The target is a type II toxin-antitoxin system HicB family antitoxin from Hyphomicrobiales.

Target sequence: MNDYRYPVSFAEDPDGGISATFPDVPEAITSGSDLPEAMRAASEALGLALRGYLAMNRALPVAQSQGGEMVAPYADDLLKIAFIESFRSSALSAEALGGLAGLKPWQVDALLDPDNVDSVADLENALAVLGRRLRLVVEAA

Starting nanobody, numbered sequentially along its chain: QVQLVESGGGLVQAGGSLRLSCAASGFTVRDYNMYWYRQAPGKEREWVAAILYINGKIEYADSVKGRFTISRDNAKNTVYLQMNSLKPEDTAVYYCYVFLDEQYWGQGTQVTVSA

Predicted complex (target, then binder):
């Protein structure tokens, strides 16, 4: 499974703010007034951009650039993105997913919409139908 | 070295029964969702039955409910599909499937149901 981490580039703006861009994800462009704000904005912008790729039925960009700090989307975006990628990599149709999960077609459509907000419990249950287990790891930094 | 090997297919008259087996190696069937699919000539593969790792939950496609039974024998690392009251429309190649790091399929076993 992809860990959804991409290198980010920060640049100081003439006005004193900090721009954040992703060499491998050109759609993810943002800024902040200082580095902590720019970092938070970068994670949010990345999540939005990756969901955009999924909404257009495009493969996610490959993290191939070297150097820089690695950034992932926030956990809620990451979980949704991972679910949709897992579904698309499986042999299940949307109909089979619904049948196995006990969901109506409109509930399945909501799960598969990259921009729809789902509870963690709903996404975890859907992942279980795909044969996926969640493991949450909190590490020292 | 994940492998799935189906067996137990054959020719049977309508109303008859067959038991398919899927012998798995390279992983433990108890720990993963296991699925049966089938593919009739000129049609797409379709889901038939599943046994999920969570609580051993079992589900069937509507077309086979009440006639087919999925089960597993963890000691033999094998999944079964008991097919009763077979109909000509059940004629297909039957595949065992698991989704690990990627999709894994068996080679399939032919089931032919004659009128």
């Amino acid at each position: 499974m992809n860990d959804y981490r991409y290198p980010v580039s920060f640049a100081e703006d003439p006005d004193g703010g900090i721009s954040a861009t992703f060499p491998d994800v050109p759609e993810a462009i943002t800024s902040g007034s200082d580095l902590p704000e720019a970092m938070r904005a970068a994670s949010e912008a990345l999540g939005l951009a990756l969901r955009g790729y999924l909404a257009m039925n495009r493969a996610l960009p490959v993290a191939q650039s070297q150097g820089g700090e690695m950034v992932a989307p926030y956990a809620d975006d990451l979980l949704k993105i991972a679910f949709i990628e897992s579904f698309r990599s499986s042999a299940l149709s949307a109909e089979a997913l619904g049948g196995l999960a006990g969901l109506k077609p409109w509930q399945v459509d909501a799960l598969l919409d990259p921009d729809n907000v789902d509870s963690v419990a709903d996404l975890e249950n859907a992942l279980a139908v795909l044969g996926r287990r969640l493991r949450l790891v909190v590490e020292a930094a | 070295q994940v492998q799935l090997v189906e067996s137990g297919g054959g020719l049977v008259q309508a109303g008859g029964s067959l038991r398919l087996s899927c012998a798995a190696s390279g992983f433990t069937v108890r720990d993963y969702n296991m699925y049966w699919y089938r593919q009739a000539p000129g049609k797409e593969r379709e889901w038939v039955a599943a046994i999920l790792y969570i609580n051993g939950k079992i589900e069937y496609a509507d077309s086979v409910k009440g006639r087919f039974t999925i089960s597993r024998d963890n000691a033999k690392n094998t999944v079964y599909l008991q097919m009763n009251s077979l109909k000509p429309e059940d004629t297909a190649v039957y595949y065992c499937y698991v989704f690990l790091d990627e999709q894994y399929w068996g080679q399939g076993t032919q089931v032919t149901v004659s009128a």

All structures and binding effects described here are computed predictions, not measurements.

## Mutant 1: I54L

The starting nanobody is the first reference, and its Ile54, in CDR2, only grazes target Ala128. What does I54L do?

Result: Predicted binding is essentially unchanged, and the reference stays. Leu54 grazes Ala128 too, so swapping these isomers at the rim of the interface probably matters little.

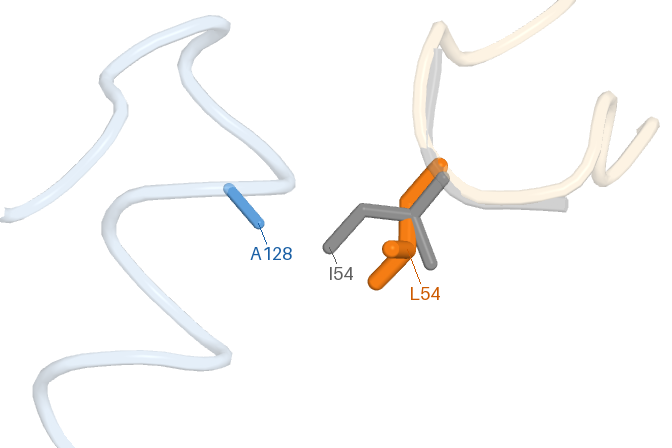
I54L beside target Ala128, with the old side chain gray, the new one orange and the target's residues blue. Throughout, dashed lines are the polar contacts of just the one model drawn; only those that persist from model to model count as bonds in the text.

## Mutant 2: Y35Q

In CDR1, binder Tyr35 rests against target Leu92 and hydrogen-bonds to the backbone of target Val129. How does Y35Q compare?

Result: The substitution is predicted to diminish binding greatly and is dropped. The mutant has no reliable placement on the target. A flexible, polar glutamine may be a poor partner for this hydrophobic patch.

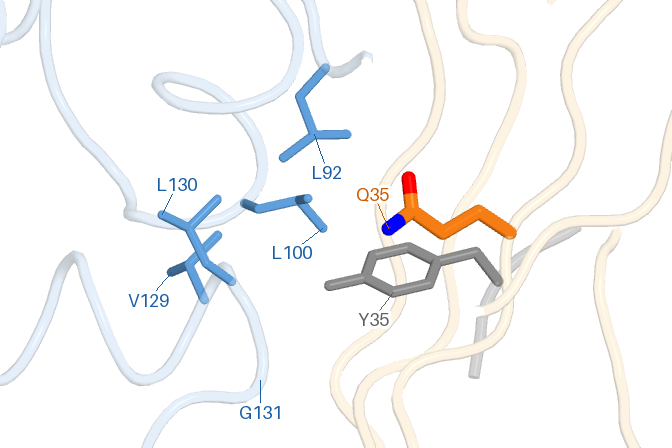
Y35Q with target Leu92, Leu100 and Val129 to Gly131.

## Mutant 3: Y35M

What if Y35M puts a nonpolar methionine where the binder's tyrosine meets target Leu92 and Val129?

Result: Predicted binding is sharply diminished, so Tyr35 stays. No dependable structure emerges, but the outcome suggests that hydrophobicity alone is insufficient and that shape or rigidity also counts.

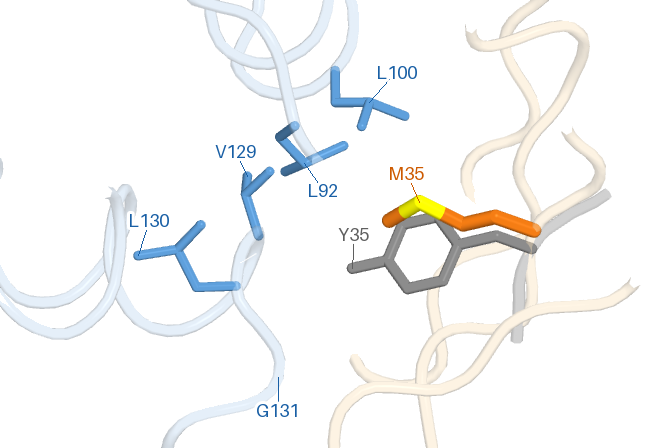
Y35M with target Leu92, Leu100 and Val129 to Gly131.

## Mutant 4: F99L

Binder Phe99, in CDR3, lies against target Ser89, Ser90 and Arg132, and its backbone hydrogen-bonds to that arginine. What follows from F99L?

Result: Leucine is predicted to diminish binding severely and is not kept. Its contacts cannot be assigned with confidence. A flat aromatic ring plausibly covers the serines and arginine in a way the smaller leucine cannot.

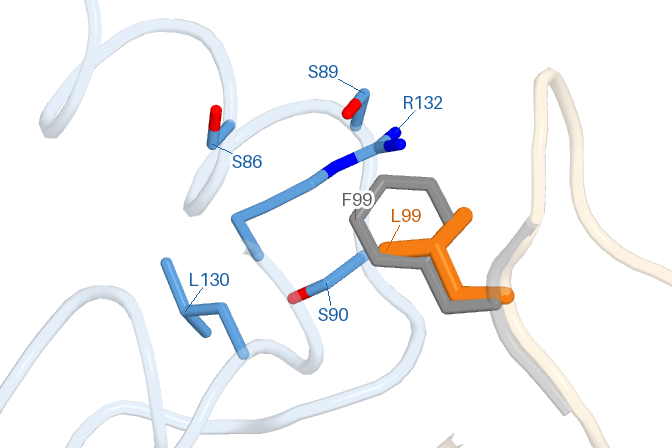
F99L among target Ser86, Ser89, Ser90, Leu130 and Arg132.

## Mutant 5: E59P

Glu59, in the binder's CDR2, touches target Leu100. How does the design respond to E59P?

Result: E59P is predicted to boost binding, and this mutant becomes the reference. Pro59 still touches target Leu100. Binder Tyr35 shifts from target Leu92 to that same Leu100, binder Trp47 gains target Gly99, and binder Tyr53 loses target Gly131. A compact, uncharged ring probably suits the leucine better than a carboxylate does, and it may also steady the binder's backbone.

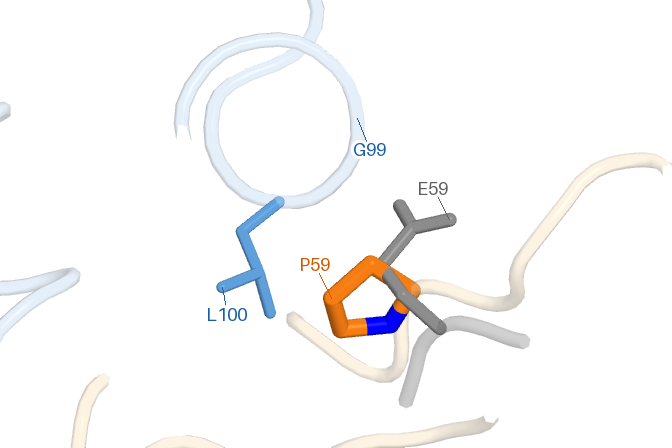
E59P beside target Gly99 and Leu100.

## Mutant 6: Y35R

Binder Tyr35 now leans on target Leu100 while still bonding to the target's Val129 backbone. What is the effect of Y35R?

Result: Arginine is predicted to diminish binding greatly, and the reference stands. The complex cannot be modelled confidently. Burying a long, charged side chain among the target's leucines is likely to be costly.

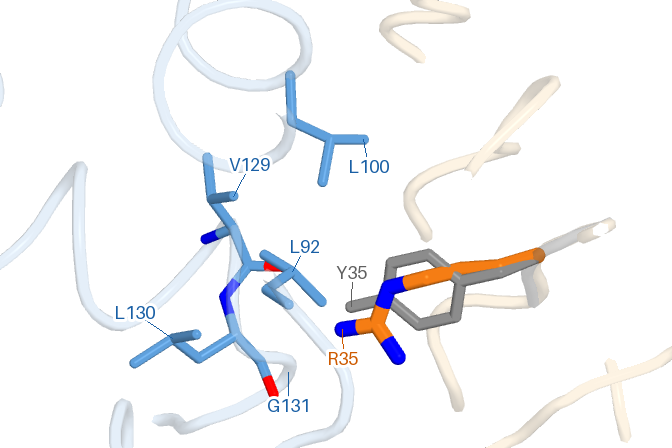
Y35R overlaid on the earlier design's pose, with target Leu92, Leu100 and Val129 to Gly131.

## Mutant 7: Y53S

Binder Tyr53, in CDR2, contacts target Ala128 and Arg133 and hydrogen-bonds to the backbone of target Arg132. What happens with Y53S?

Result: Predicted binding holds about level, and the reference keeps Tyr53. Ser53 makes no consistent contact, but neighbouring binder Ile54 now meets target Gly131 and Arg132, which may compensate for the missing ring.

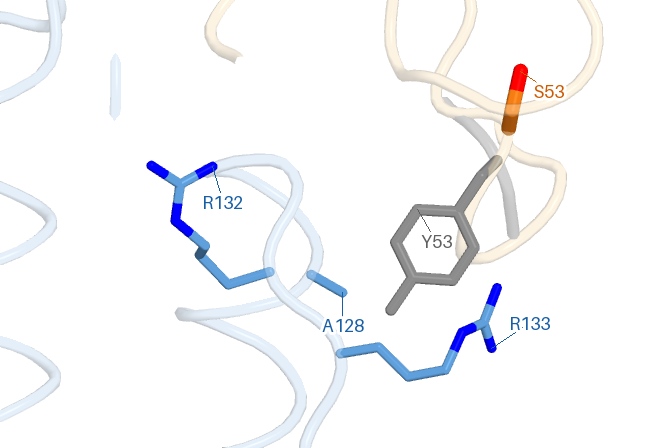
Y53S near target Ala128, Arg132 and Arg133.

## Mutant 8: F99I

F99I places a beta-branched side chain where the binder's phenylalanine meets target Ser89, Ser90 and Arg132. How does it fare?

Result: Predicted binding is heavily diminished, and Phe99 is retained. As with leucine, no trustworthy arrangement is found. The two results together suggest a need for the ring's size and flatness.

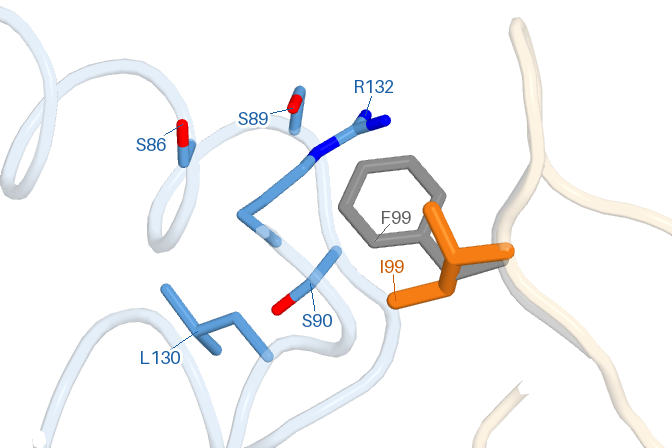
F99I among target Ser86, Ser89, Ser90, Leu130 and Arg132.

## Mutant 9: N33Y

Binder Asn33, in CDR1, hydrogen-bonds to the target backbone at Ala128 and Val129 and sits against target Gly131. What does N33Y bring?

Result: The substitution is predicted to diminish binding greatly and is discarded. The binding geometry is left uncertain. Asparagine's short amide suits a close approach to backbone, whereas tyrosine probably crowds the site and forfeits those bonds.

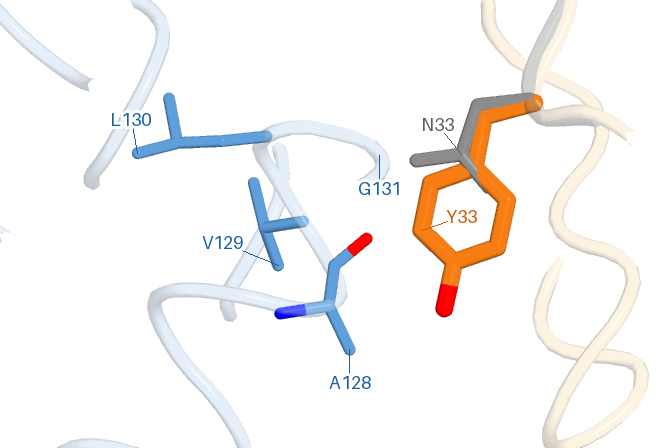
N33Y overlaid on the earlier design's pose, with target Ala128 to Gly131.

## Mutant 10: Y35W

Y35W enlarges the aromatic side chain with which the binder reaches target Leu100 and the Val129 backbone. What is the outcome?

Result: Tryptophan is predicted to diminish binding steeply, so the reference is unchanged. There is no reliable model of its contacts, though the indole may simply be too bulky.

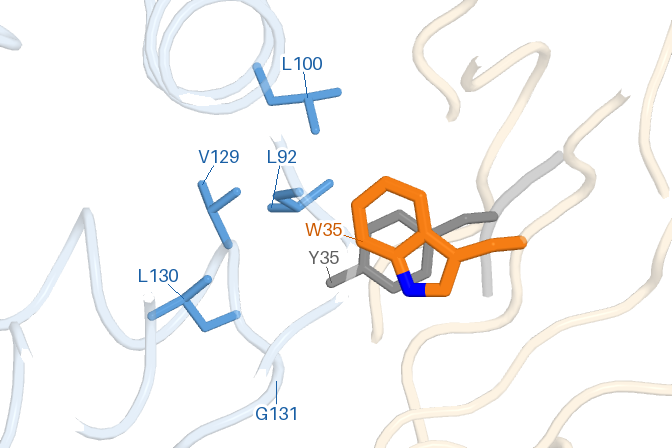
Y35W with target Leu92, Leu100 and Val129 to Gly131.

## Mutant 11: P59H

Binder Pro59 sits against target Leu100. What does P59H change?

Result: Histidine is predicted to diminish binding, and proline stays. His59 still touches target Leu100, but the contacts around it revert: binder Tyr35 returns to target Leu92, binder Trp47 loses target Gly99, and binder Tyr53 regains target Gly131. Proline's advantage may therefore lie in how it seats the surrounding residues.

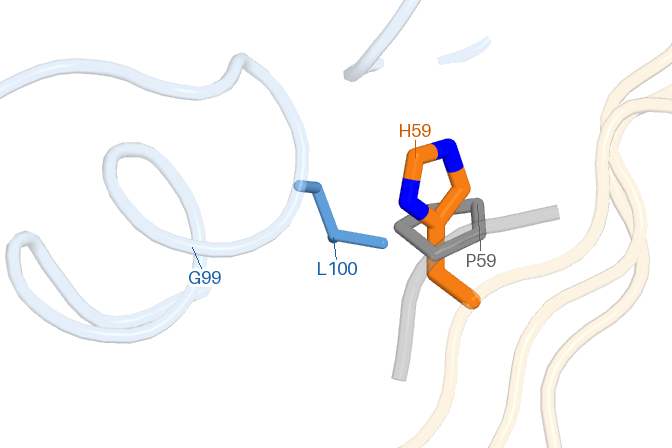
P59H beside target Gly99 and Leu100.

## Mutant 12: Q103N

Binder Gln103, in CDR3, hydrogen-bonds to the target backbone at Ser89 and Ser90 and lies against target Ser90 and Ala91. What comes of shortening it with Q103N?

Result: The shorter amide is predicted to boost binding, making E59P/Q103N the reference. Asn103 bonds to the target backbone at Ser89 and Ala91 and still touches Ser90, while binder Tyr53 picks up target Gly131. Asparagine may match this loop's spacing better, with less flexibility to lose.

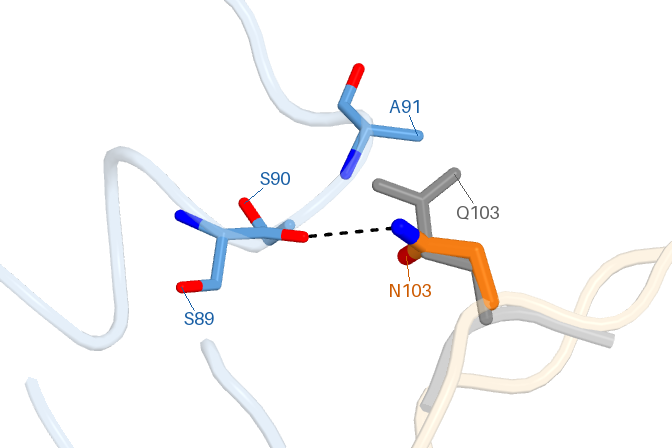
Q103N against target Ser89, Ser90 and Ala91.

## Mutant 13: N103I

Binder Asn103 touches target Ser90 and bonds to the backbone on either side of it. How does N103I compare?

Result: Predicted binding is diminished, so Asn103 remains. Ile103 rests against target Ser90 and Ala91, but its side chain cannot form hydrogen bonds, which probably explains the loss.

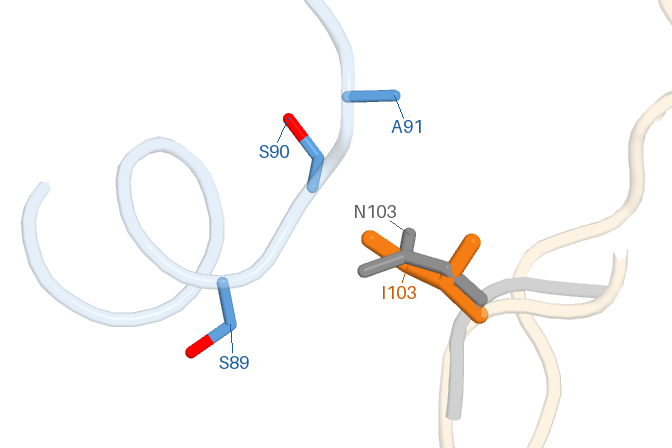
N103I against target Ser89, Ser90 and Ala91.

## Mutant 14: Y35I

In this reference, binder Tyr35 still contacts target Leu100 and bonds to the target's Val129 backbone. What does Y35I do?

Result: Binding is predicted to stay about the same, and the reference keeps tyrosine. Ile35 only brushes target Leu92 and Leu100. Binder Tyr97 gains target Leu92, and binder Asn33 loses target Gly131. The tyrosine's hydrogen bond thus seems dispensable in this background, perhaps because a compact hydrophobe fits without crowding while Tyr97 helps cover the patch.

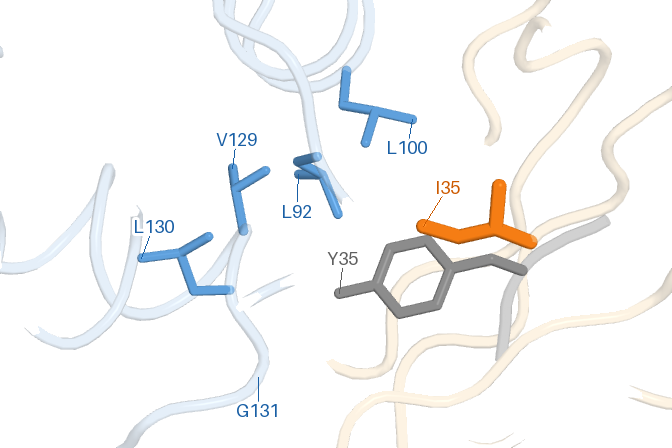
Y35I with target Leu92, Leu100 and Val129 to Gly131.

## Mutant 15: Y35W with Asn103 present

Y35W again replaces the binder tyrosine that meets target Leu100 and Val129. How does it behave in the E59P/Q103N reference?

Result: It is predicted to diminish binding greatly and is set aside. Trp35 contacts target Leu92 in place of Leu100 and makes no bond to Val129. Binder Trp47 loses target Gly99 and binder Tyr53 loses target Ala128, consistent with a large ring unseating its neighbours.

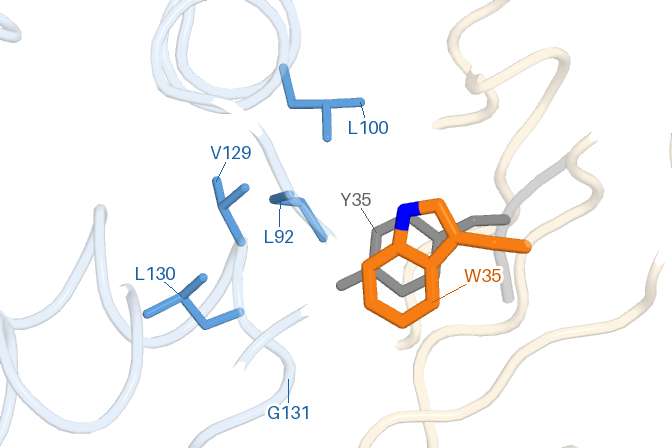
Y35W amid target Leu92, Leu100 and Val129 to Gly131.

## Mutant 16: N33Y with Asn103 present

Binder Asn33 still bonds to the target backbone at Ala128 and Val129 and touches Gly131. What does N33Y do in this background?

Result: Once more, predicted binding is sharply diminished, and Asn33 stays. No convincing complex emerges, which fits the idea that this site lacks room for a ring.

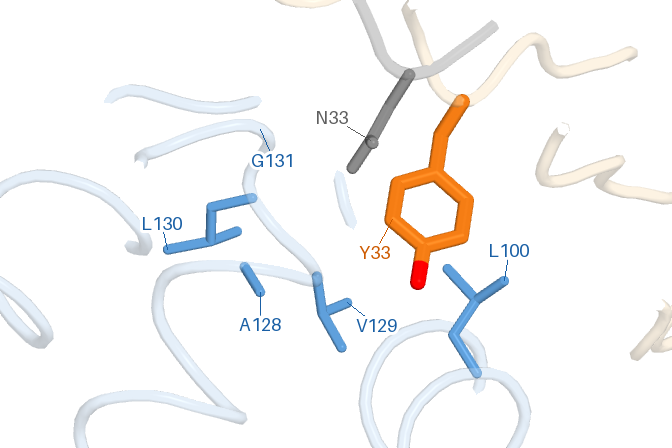
N33Y with target Leu100 and Ala128 to Gly131.

## Mutant 17: L100Q

The binder's own Leu100, in CDR3, hydrogen-bonds through its backbone to target Arg132. What is the effect of L100Q?

Result: Glutamine is predicted to diminish binding and is not adopted. The backbone bond survives and binder Phe99 gains target Ser86, but binder Asn33 loses target Gly131 and binder Tyr53 loses target Ala128. The local contact does not explain the result; the leucine may help shape CDR3.

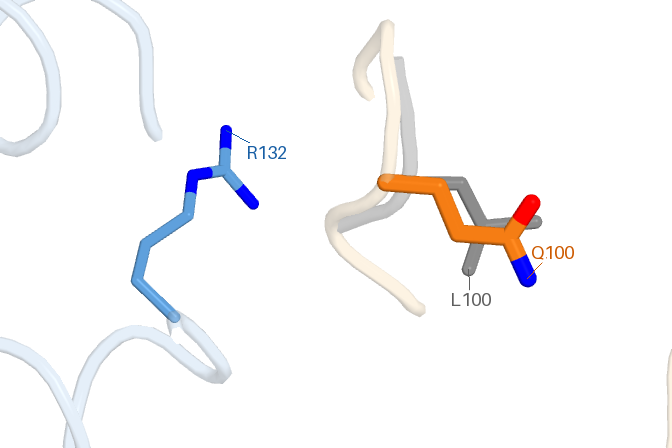
L100Q beside target Arg132.

## The design and its interface

The best design overall carries E59P/Q103N, which together are predicted to boost binding greatly over the starting nanobody. Its interface is modelled with moderate confidence.

Final sequence: QVQLVESGGGLVQAGGSLRLSCAASGFTVRDYNMYWYRQAPGKEREWVAAILYINGKIPYADSVKGRFTISRDNAKNTVYLQMNSLKPEDTAVYYCYVFLDENYWGQGTQVTVSA

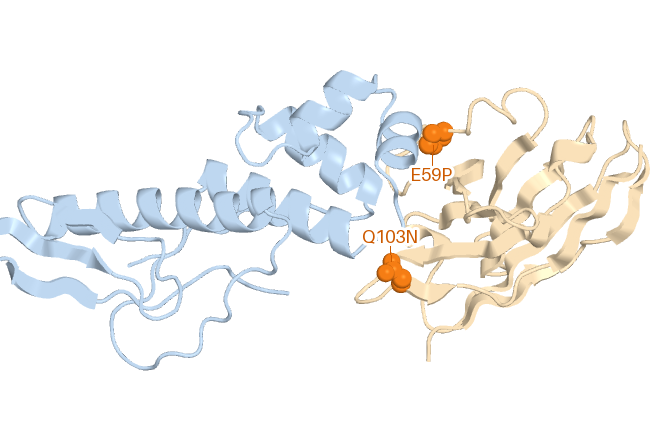
The whole final complex, with the target pale blue, the binder pale orange and the E59P/Q103N side chains as orange spheres.

The predictions favor a binder that hydrogen-bonds to the target's exposed backbone and covers the nonpolar surface nearby. Short amides suit the backbone sites: binder Asn33 at target Ala128 and Val129, and binder Asn103 at target Ser89 and Ala91. Binder position 99 favors phenylalanine's ring against target Ser89, Ser90 and Arg132, with leucine preferred to glutamine at binder position 100.

Around target Leu100, the predictions favor proline at binder position 59 and tyrosine at 35, where isoleucine is also tolerated. Binder Trp47 shares this patch, and binder Tyr37, Tyr97 and Trp105 gather around target Ala91, though no mutant tests these four. Binder positions 53 and 54 appear more forgiving, on the evidence of one substitution each.

The changes to avoid in the binder, by these predictions, are a bulky ring at 33, tryptophan or long flexible side chains at 35, glutamate or histidine at 59, branched aliphatic residues at 99, and a side chain unable to hydrogen-bond at 103.